# Side-chain swaps at a nanobody's interface with a DUF6930 protein

The target is a DUF6930 domain-containing protein from Pseudomonadota.

Target sequence: MPIEPSDYAHNEAWLLFQLNEAPVMTEADGDFNAMAIMEVATGMIFGMELVQVSMSGLPEFLSRKLLADAEGQSGSRPQKLFIATEYHADDLVKVAEAMGIEVERVPAKDLSGITQEAREGFAAHVSGGRIQ

Starting nanobody, numbered sequentially along the chain: QVQLVESGGRLVQTGGSLRLSCAASGDTIGEYPMGWFRQAPGKEREFVAAITPRRGSTYYADSVAGRFTISRDNAKNTVALQMNSLKPEDTAIYYCAAQQFVSLARVKVYWGQGTQVTVSS

Structure prediction before any mutation:
């Protein structure tokens, strides 16, 4: 079932998702995916990290930084973190569980609606930054 | 580098209404998720309402649903919170918040300094 903001209290749940549709291209370091933590009840993004497209998911040190930054900006930890079943996230799951966060895997399609506007906003930001 | 300034907080009686405003400068708010949060003395900051940038979808804490309305005025670069049927439990400092992409690799949430709302019996 699709994840809906109105079904959750604030900071009850976060979700992990990819912001970019096309790779984020850089001059020096290759292409990246932008991974983000959204607080479900507000649709606000409290953390993000770039990970190279060649990597199989988020390595442990980026997973620690991503979750720590999201906690710092949101003010607390969630009870639950949603991750698409299709996304390889073994290190992130391990870090989240060590922080006391329950990880729940859901089909990627259940995240598409709640994340659509954020992905559109990121795409506009990327286009604006390139107009130089 | 958005700066947020809340206004409109004051003393009102139980059952009264109040409209808070959040003025943004330094960037346009149409691209940002925006929200209102509040903090009563001795309590943690709690979520009140949020509005999404493009679709304008709105979300509310259960404690205010049906009584409060968040809205955005892109022409004035402001977000407002209409508060009706106010209760003593609504007494708090109200903060405006905005989430911004500040680079390709970084997201930041900006907070205003707050405006005091006091609801008397």
């Amino acid at each position: 079932m699709p994840i809906e903001p109105s079904d959750y209290a604030h900071n009850e749940a976060w979700l992990l998702f990819q912001l970019n549709e096309a790779p984020v291209m850089t001059e020096a370091d290759g292409d990246f995916n932008a991974m983000a933590i959204m607080e479900v009840a507000t649709g606000m993004i409290f953390g993000m990290e770039l990970v190279q497209v060649s990597m199989s998911g988020l390595p442990e040190f980026l997973s620690r930084k991503l979750l720590a930054d999201a906690e710092g900006q949101s003010g607390s930890r969630p009870q639950k973190l949603f991750i698409a079943t299709e996304y390889h996230a073994d290190d992130l799951v391990k870090v989240a569980e060590a922080m006391g966060i329950e990880v729940e895997r859901v089909p990627a399609k259940d995240l598409s609606g709640i994340t659509q506007e954020a992905r559109e906003g990121f795409a506009a930001h990327v286009s604006g930054g390139r107009i130089q | 580098q958005v700066q947020l300034v809340e206004s409109g907080g004051r003393l009102v009686q139980t059952g009264g209404s109040l409209r808070l405003s959040c003025a943004a400068s330094g960037d346009t708010i149409g691209e940002y998720p925006m929200g209102w949060f509040r903090q009563a003395p001795g309590k943690e900051r709690e979520f009140v309402a949020a509005i999404t940038p493009r679709r304008g979808s709105t979300y509310y804490a259960d404690s205010v649903a049906g009584r409060f309305t968040i809205s955005r005025d892109n022409a004035k670069n402001t977000v407002a919170l209409q508060m009706n049927s106010l209760k003593p439990e609504d007494t708090a400092i109200y903060y405006c918040a905005a989430q911004q992409f500040v680079s390709l690799a970084r997201v930041k949430v900006y907070w205003g300094q707050g405006t005091q709302v006091t609801v008397s019996s």

All structures and binding effects here are model predictions, and none is an experimental finding.

## CDR3 and CDR2

The first mutant changes binder Gln99 to Val, and this sequence is predicted to bind far more loosely than the starting design, our initial reference. Gln99, in CDR3, rests against target Met44 and Ile45 and hydrogen-bonds to the Ile45 backbone. Valine's short, nonpolar side chain cannot make that bond, which may be why the mutant has no reliable pose.

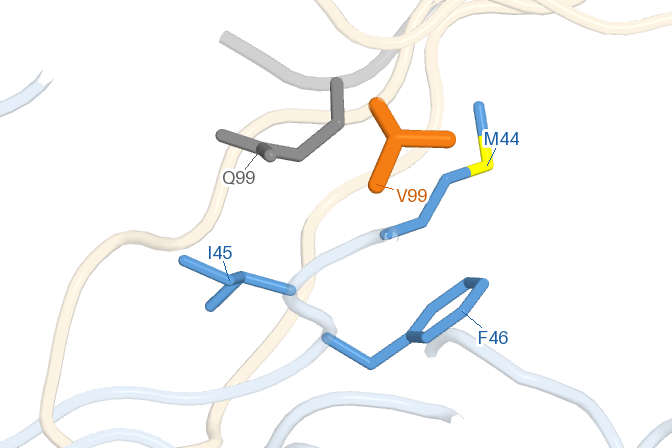
Gln99 to Val, overlaid on the reference pose near target Met44 and Ile45, with the old side chain gray, the new one orange and target residues blue. In every panel, a dashed line is a polar contact in that particular model; only those that persist from model to model count as bonds in the text.

Glu31 to Lys, Arg54 to Gly and Arg55 to Gly on the binder bring predicted binding down. Position 31 hardly engages the target in either form. In CDR2, Gly54 keeps a backbone hydrogen bond to target Glu117 but loses the packing against Glu117 and Glu120, while Gly55 gives up bonds to Gln116 and Glu117. Stripping two positive side chains from an acidic helix is a plausible cost, though no swap is isolated.

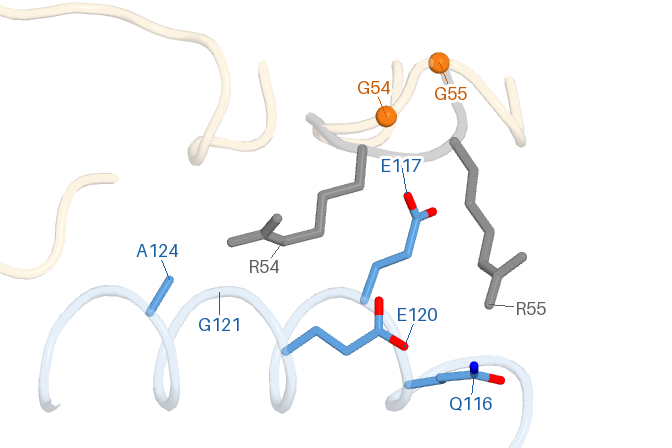
Arg54 to Gly and Arg55 to Gly beside target Gln116, Glu117 and Glu120.

With Val107 to Pro in place, the binder is expected to fall far short of the reference. Val107, in CDR3, lies against target Ile45, Gly47 and Met48, and its backbone hydrogen-bonds to Gln73. Proline restricts the backbone and lacks an amide hydrogen, so it may disturb this arrangement. No convincing complex emerges.

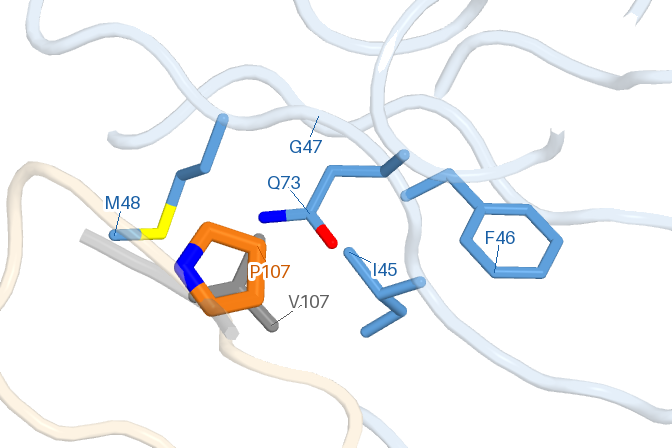
Val107 to Pro near target Ile45, Met48 and Gln73.

Changing the same Val107 to Tyr also gives a much looser predicted binder, with no settled pose. Tyrosine can make the usual backbone bonds, but its ring may be too large for a site that suits compact valine.

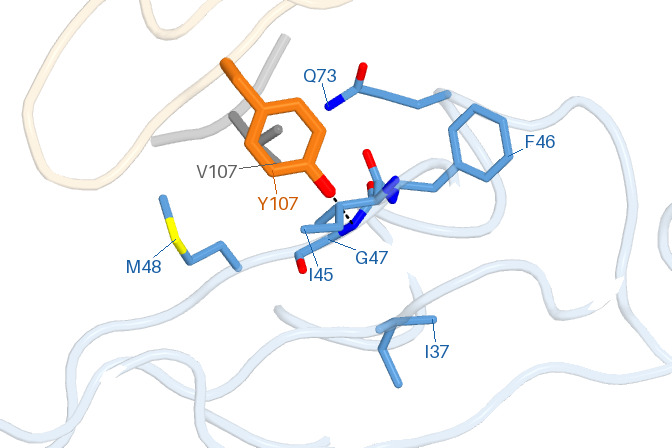
Val107 to Tyr near target Ile37, Ile45, Met48 and Gln73.

For the mutant combining Phe101 to Glu, Val102 to Arg and Leu104 to Phe, computed binding is far weaker. In the reference, binder Phe101 nestles among target Leu19, Ile45, Met48, Gly121, Phe122 and His125. Binder Val102 only grazes His125, and Leu104 meets target Val126. Burying a charge in the largely hydrophobic pocket is a likely problem, but three swaps and an uncertain pose leave the blame unassigned.

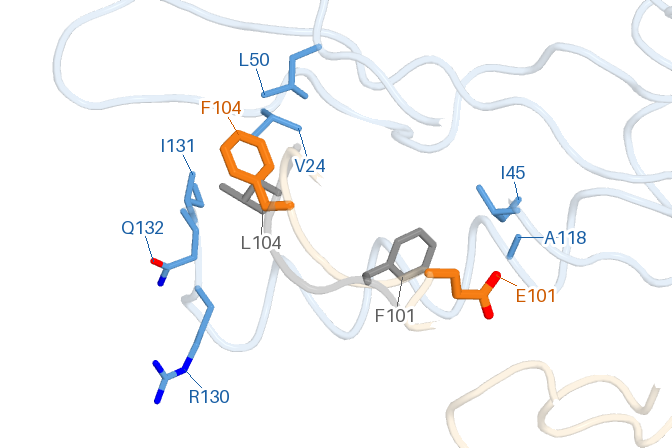
Leu104 to Phe and Phe101 to Glu with target Val24, Ile45, Leu50 and Ile131.

The sequence containing only Phe101 to Met is predicted to bind far more loosely too, and cannot be placed reliably. Methionine is hydrophobic, so greasiness alone seems insufficient. The pocket may need the broad, rigid face of a ring.

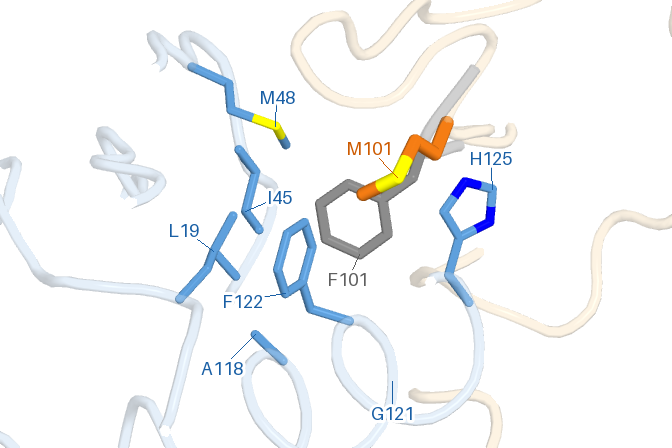
Phe101 to Met among target Leu19, Ile45, Met48 and Phe122.

Pro53 to Val, Arg54 to Phe and Phe101 to Glu together send modelled binding sharply down. In the reference, binder Pro53 and Arg54 both touch target Glu117, so this mutant alters the helix contact while also putting a charge at the pocket position. There is no dependable structure to separate the effects.

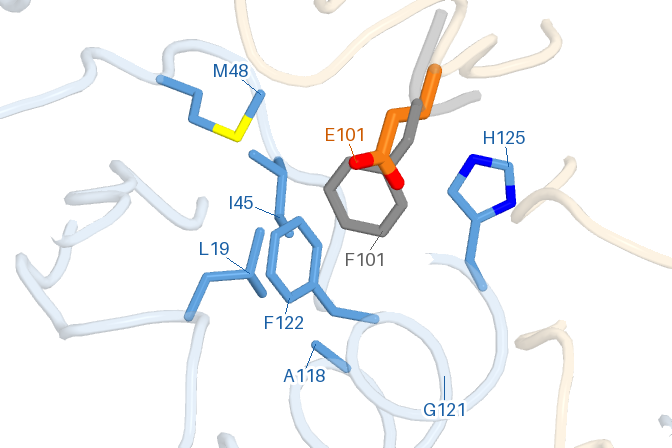
Phe101 to Glu among target Ile45, Met48, Phe122 and His125.

## Around target Met44

With Ala98 to Pro, the binder is predicted to underperform the reference by a wide margin. Ala98 only brushes target Met44, so lost contact explains little. Proline may instead distort the base of CDR3 next to Gln99, though the mutant's pose is unresolved.

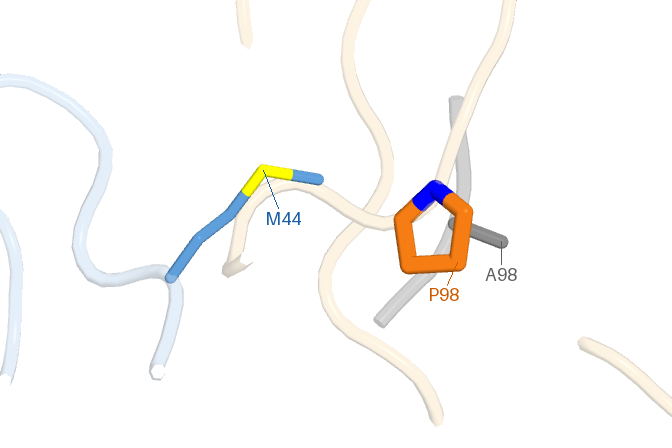
Ala98 to Pro, overlaid on the reference pose near target Met44.

Pro33 to Leu, Gly35 to Arg and Leu104 to Ala yield a binder expected to be far looser, again without a clear pose. In the reference's CDR1, Pro33 leans on target Met44 and Gly35 just reaches it. Arginine could crowd that spot, and alanine at 104 could lose the contact with target Val126, but either is conjecture.

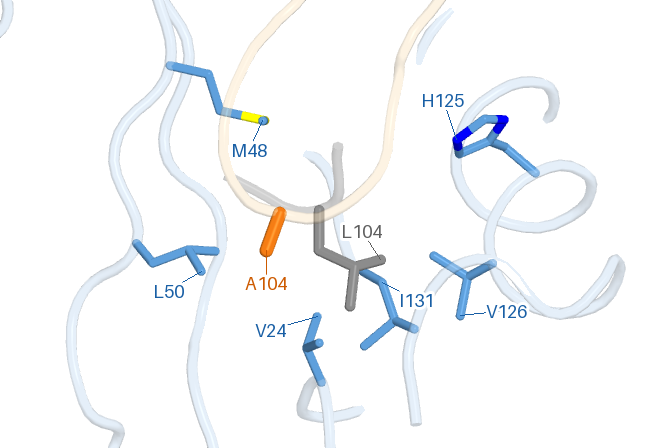
Leu104 to Ala near target Val24, Val126 and Ile131.

## The Glu117 helix and the neighboring pocket

For Pro53 to Arg, predicted binding is weaker than the reference's. Where proline rested against target Glu117, Arg53 makes a backbone hydrogen bond to it and reaches Gly121, but binder Pro33 loses its contact with target Met44. Proline's value may lie in holding CDR2 in shape, which the new contacts do not replace.

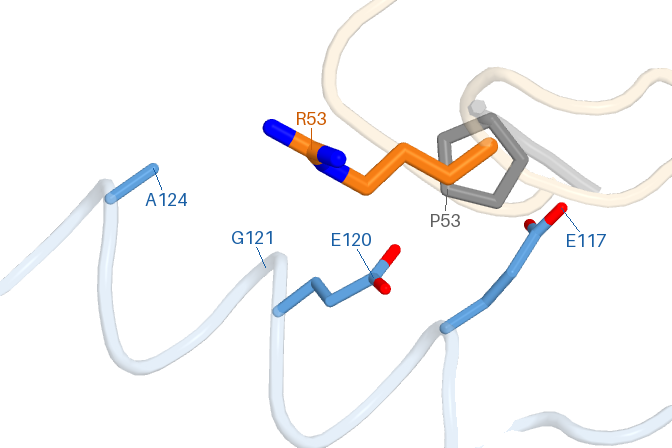
Pro53 to Arg beside target Glu117, Glu120 and Gly121.

The sequence containing Phe101 to Leu is computed to bind far more loosely, with no trustworthy pose. Like methionine, leucine is nonpolar but smaller than phenylalanine, strengthening the case that the pocket between target Ile45 and Phe122 prefers an aromatic ring.

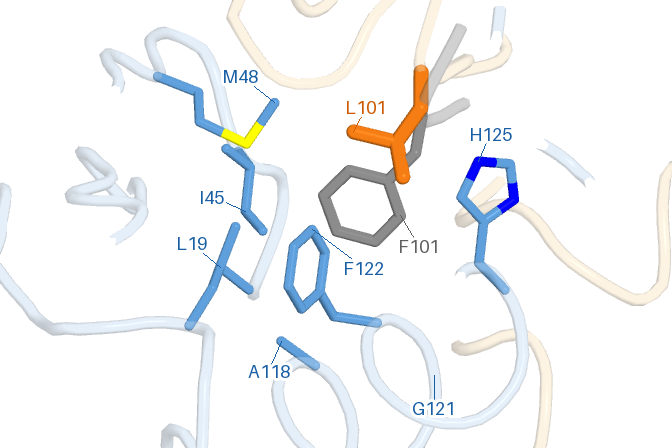
Phe101 to Leu among target Leu19, Ile45, Phe122 and His125.

Arg55 to His on the binder moves predicted binding up, and this mutant becomes the reference. His55 retains the packing and backbone hydrogen bond with target Glu117, and trades a hydrogen bond to Gln116 for one to Glu120. Histidine is mostly neutral at physiological pH, so a well-placed donor may matter more here than a positive charge.

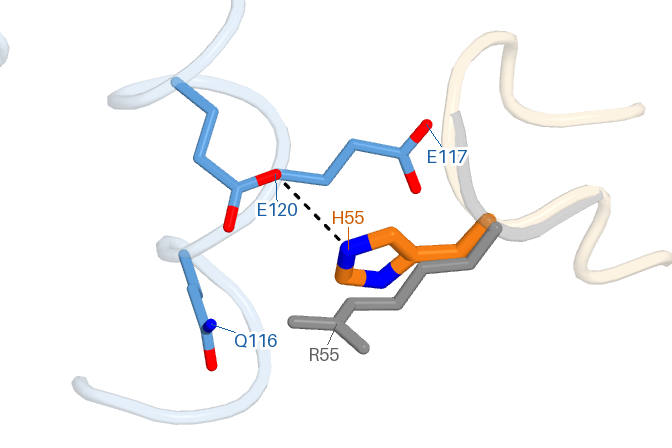
Arg55 to His beside target Gln116, Glu117 and Glu120.

With Ala97 to Trp, Gln99 to Tyr and Ser103 to Tyr added, the binder is predicted to trail the new reference badly. Before the swaps, Ala97 skims target Met44, Gln99 bonds to the Ile45 backbone, and Ser103's backbone bonds to target His125. Three bulky rings may overfill the space, and the Gln99 amide is gone, but no credible pose shows which matters.

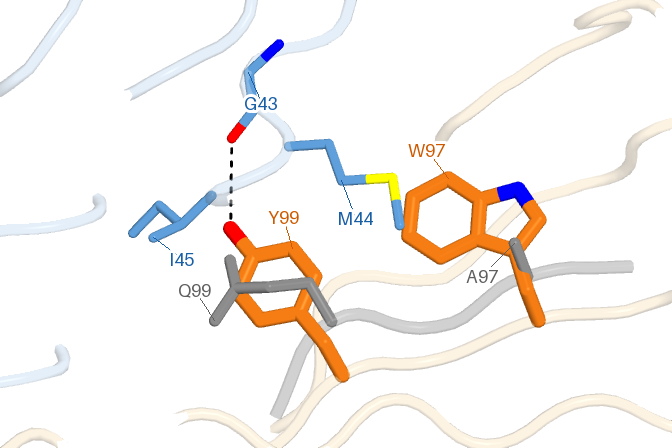
Gln99 to Tyr and Ala97 to Trp near target Gly43, Met44 and Ile45.

Pro53 to Ile gives a much looser binder in the model. Ile53 scarcely reaches target Glu117, which proline sat against, although binder His55 gains contact with target Gln116 and binder Val109 with target Met44. Since arginine also does worse here, proline's backbone constraint looks more useful than a longer side chain.

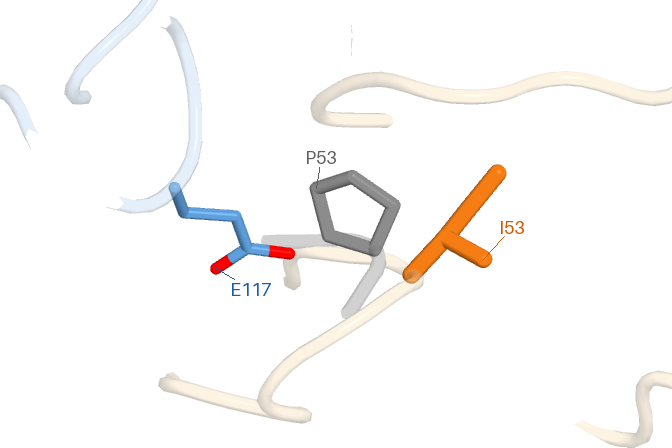
Pro53 to Ile beside target Glu117.

## The Leu50 strand and the Thr42 loop

For Ala105 to Ser, computed binding is stronger, and the swap joins His55 in the reference. Both side chains sit against target Leu50, so the contacts do not explain the gain. Serine stays small while adding a hydroxyl, which could suit a partly exposed position.

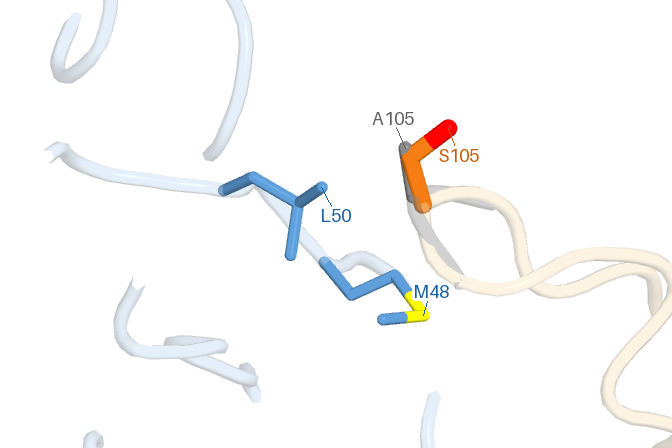
Ala105 to Ser near target Met48 and Leu50.

The sequence containing Pro33 to Tyr, Gln100 to Gly and Ser103 to Gly is predicted to bind more tightly still, and all three swaps are kept. Where Pro33 touched only target Met44, Tyr33 spreads across Thr42, Gly43 and Met44 and hydrogen-bonds to the Thr42 backbone. Binder position 100 has no lasting target contact before or after, and Gly103 preserves the backbone bond to target His125.

Nearby contacts shift as well: binder Phe37 moves from target His10 to Met44, and binder Thr52 takes over from Pro53 in packing against target Glu117. Tyrosine is the most visible explanation, but the glycines may help CDR3 settle, and the credit belongs to the trio.

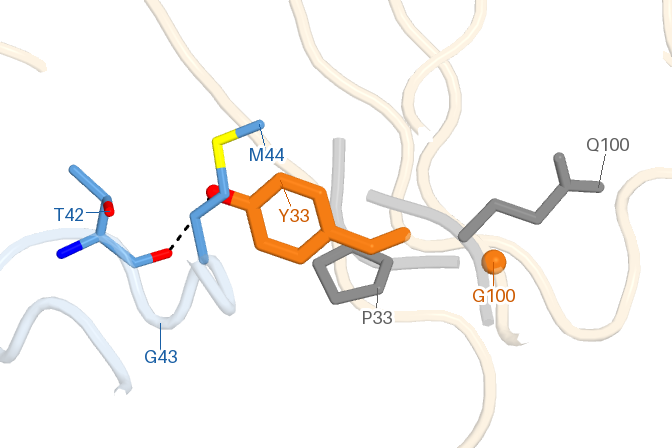
Pro33 to Tyr and Gln100 to Gly with target Thr42, Gly43 and Met44.

## The whole interface

That last mutant is the best design overall, with a confidently modelled interface and far better predicted binding than the start. It carries Pro33 to Tyr, Arg55 to His, Gln100 to Gly, Ser103 to Gly and Ala105 to Ser.

Final sequence: QVQLVESGGRLVQTGGSLRLSCAASGDTIGEYYMGWFRQAPGKEREFVAAITPRHGSTYYADSVAGRFTISRDNAKNTVALQMNSLKPEDTAIYYCAAQGFVGLSRVKVYWGQGTQVTVSS

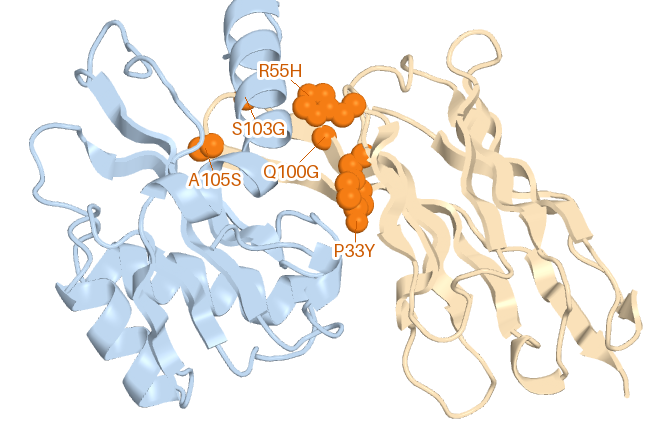
The final complex, with the target pale blue, the binder pale orange and side chains that differ from the start as orange spheres.

The predictions favor a binder anchored by three CDR3 residues: aromatic Phe101 in the hydrophobic pocket, Gln99 with its amide bonded to the target's Ile45 backbone, and compact Val107 against target Ile45 and Met48. Along the target's acidic helix, they favor proline at binder position 53, followed by polar side chains that reach Glu117 and Glu120, here Arg54 and His55. Serine is preferred to alanine at 105, and Tyr33 suits the target's Thr42 loop, at least alongside glycines at 100 and 103.

They argue against nonaromatic replacements at 101, valine at 99, proline at 98 or 107, a large ring at 107, and replacing Pro53. Less certainly, since these swaps appear only in combinations, they also discourage glycines at 54 and 55 and bulky side chains at 35 or 97.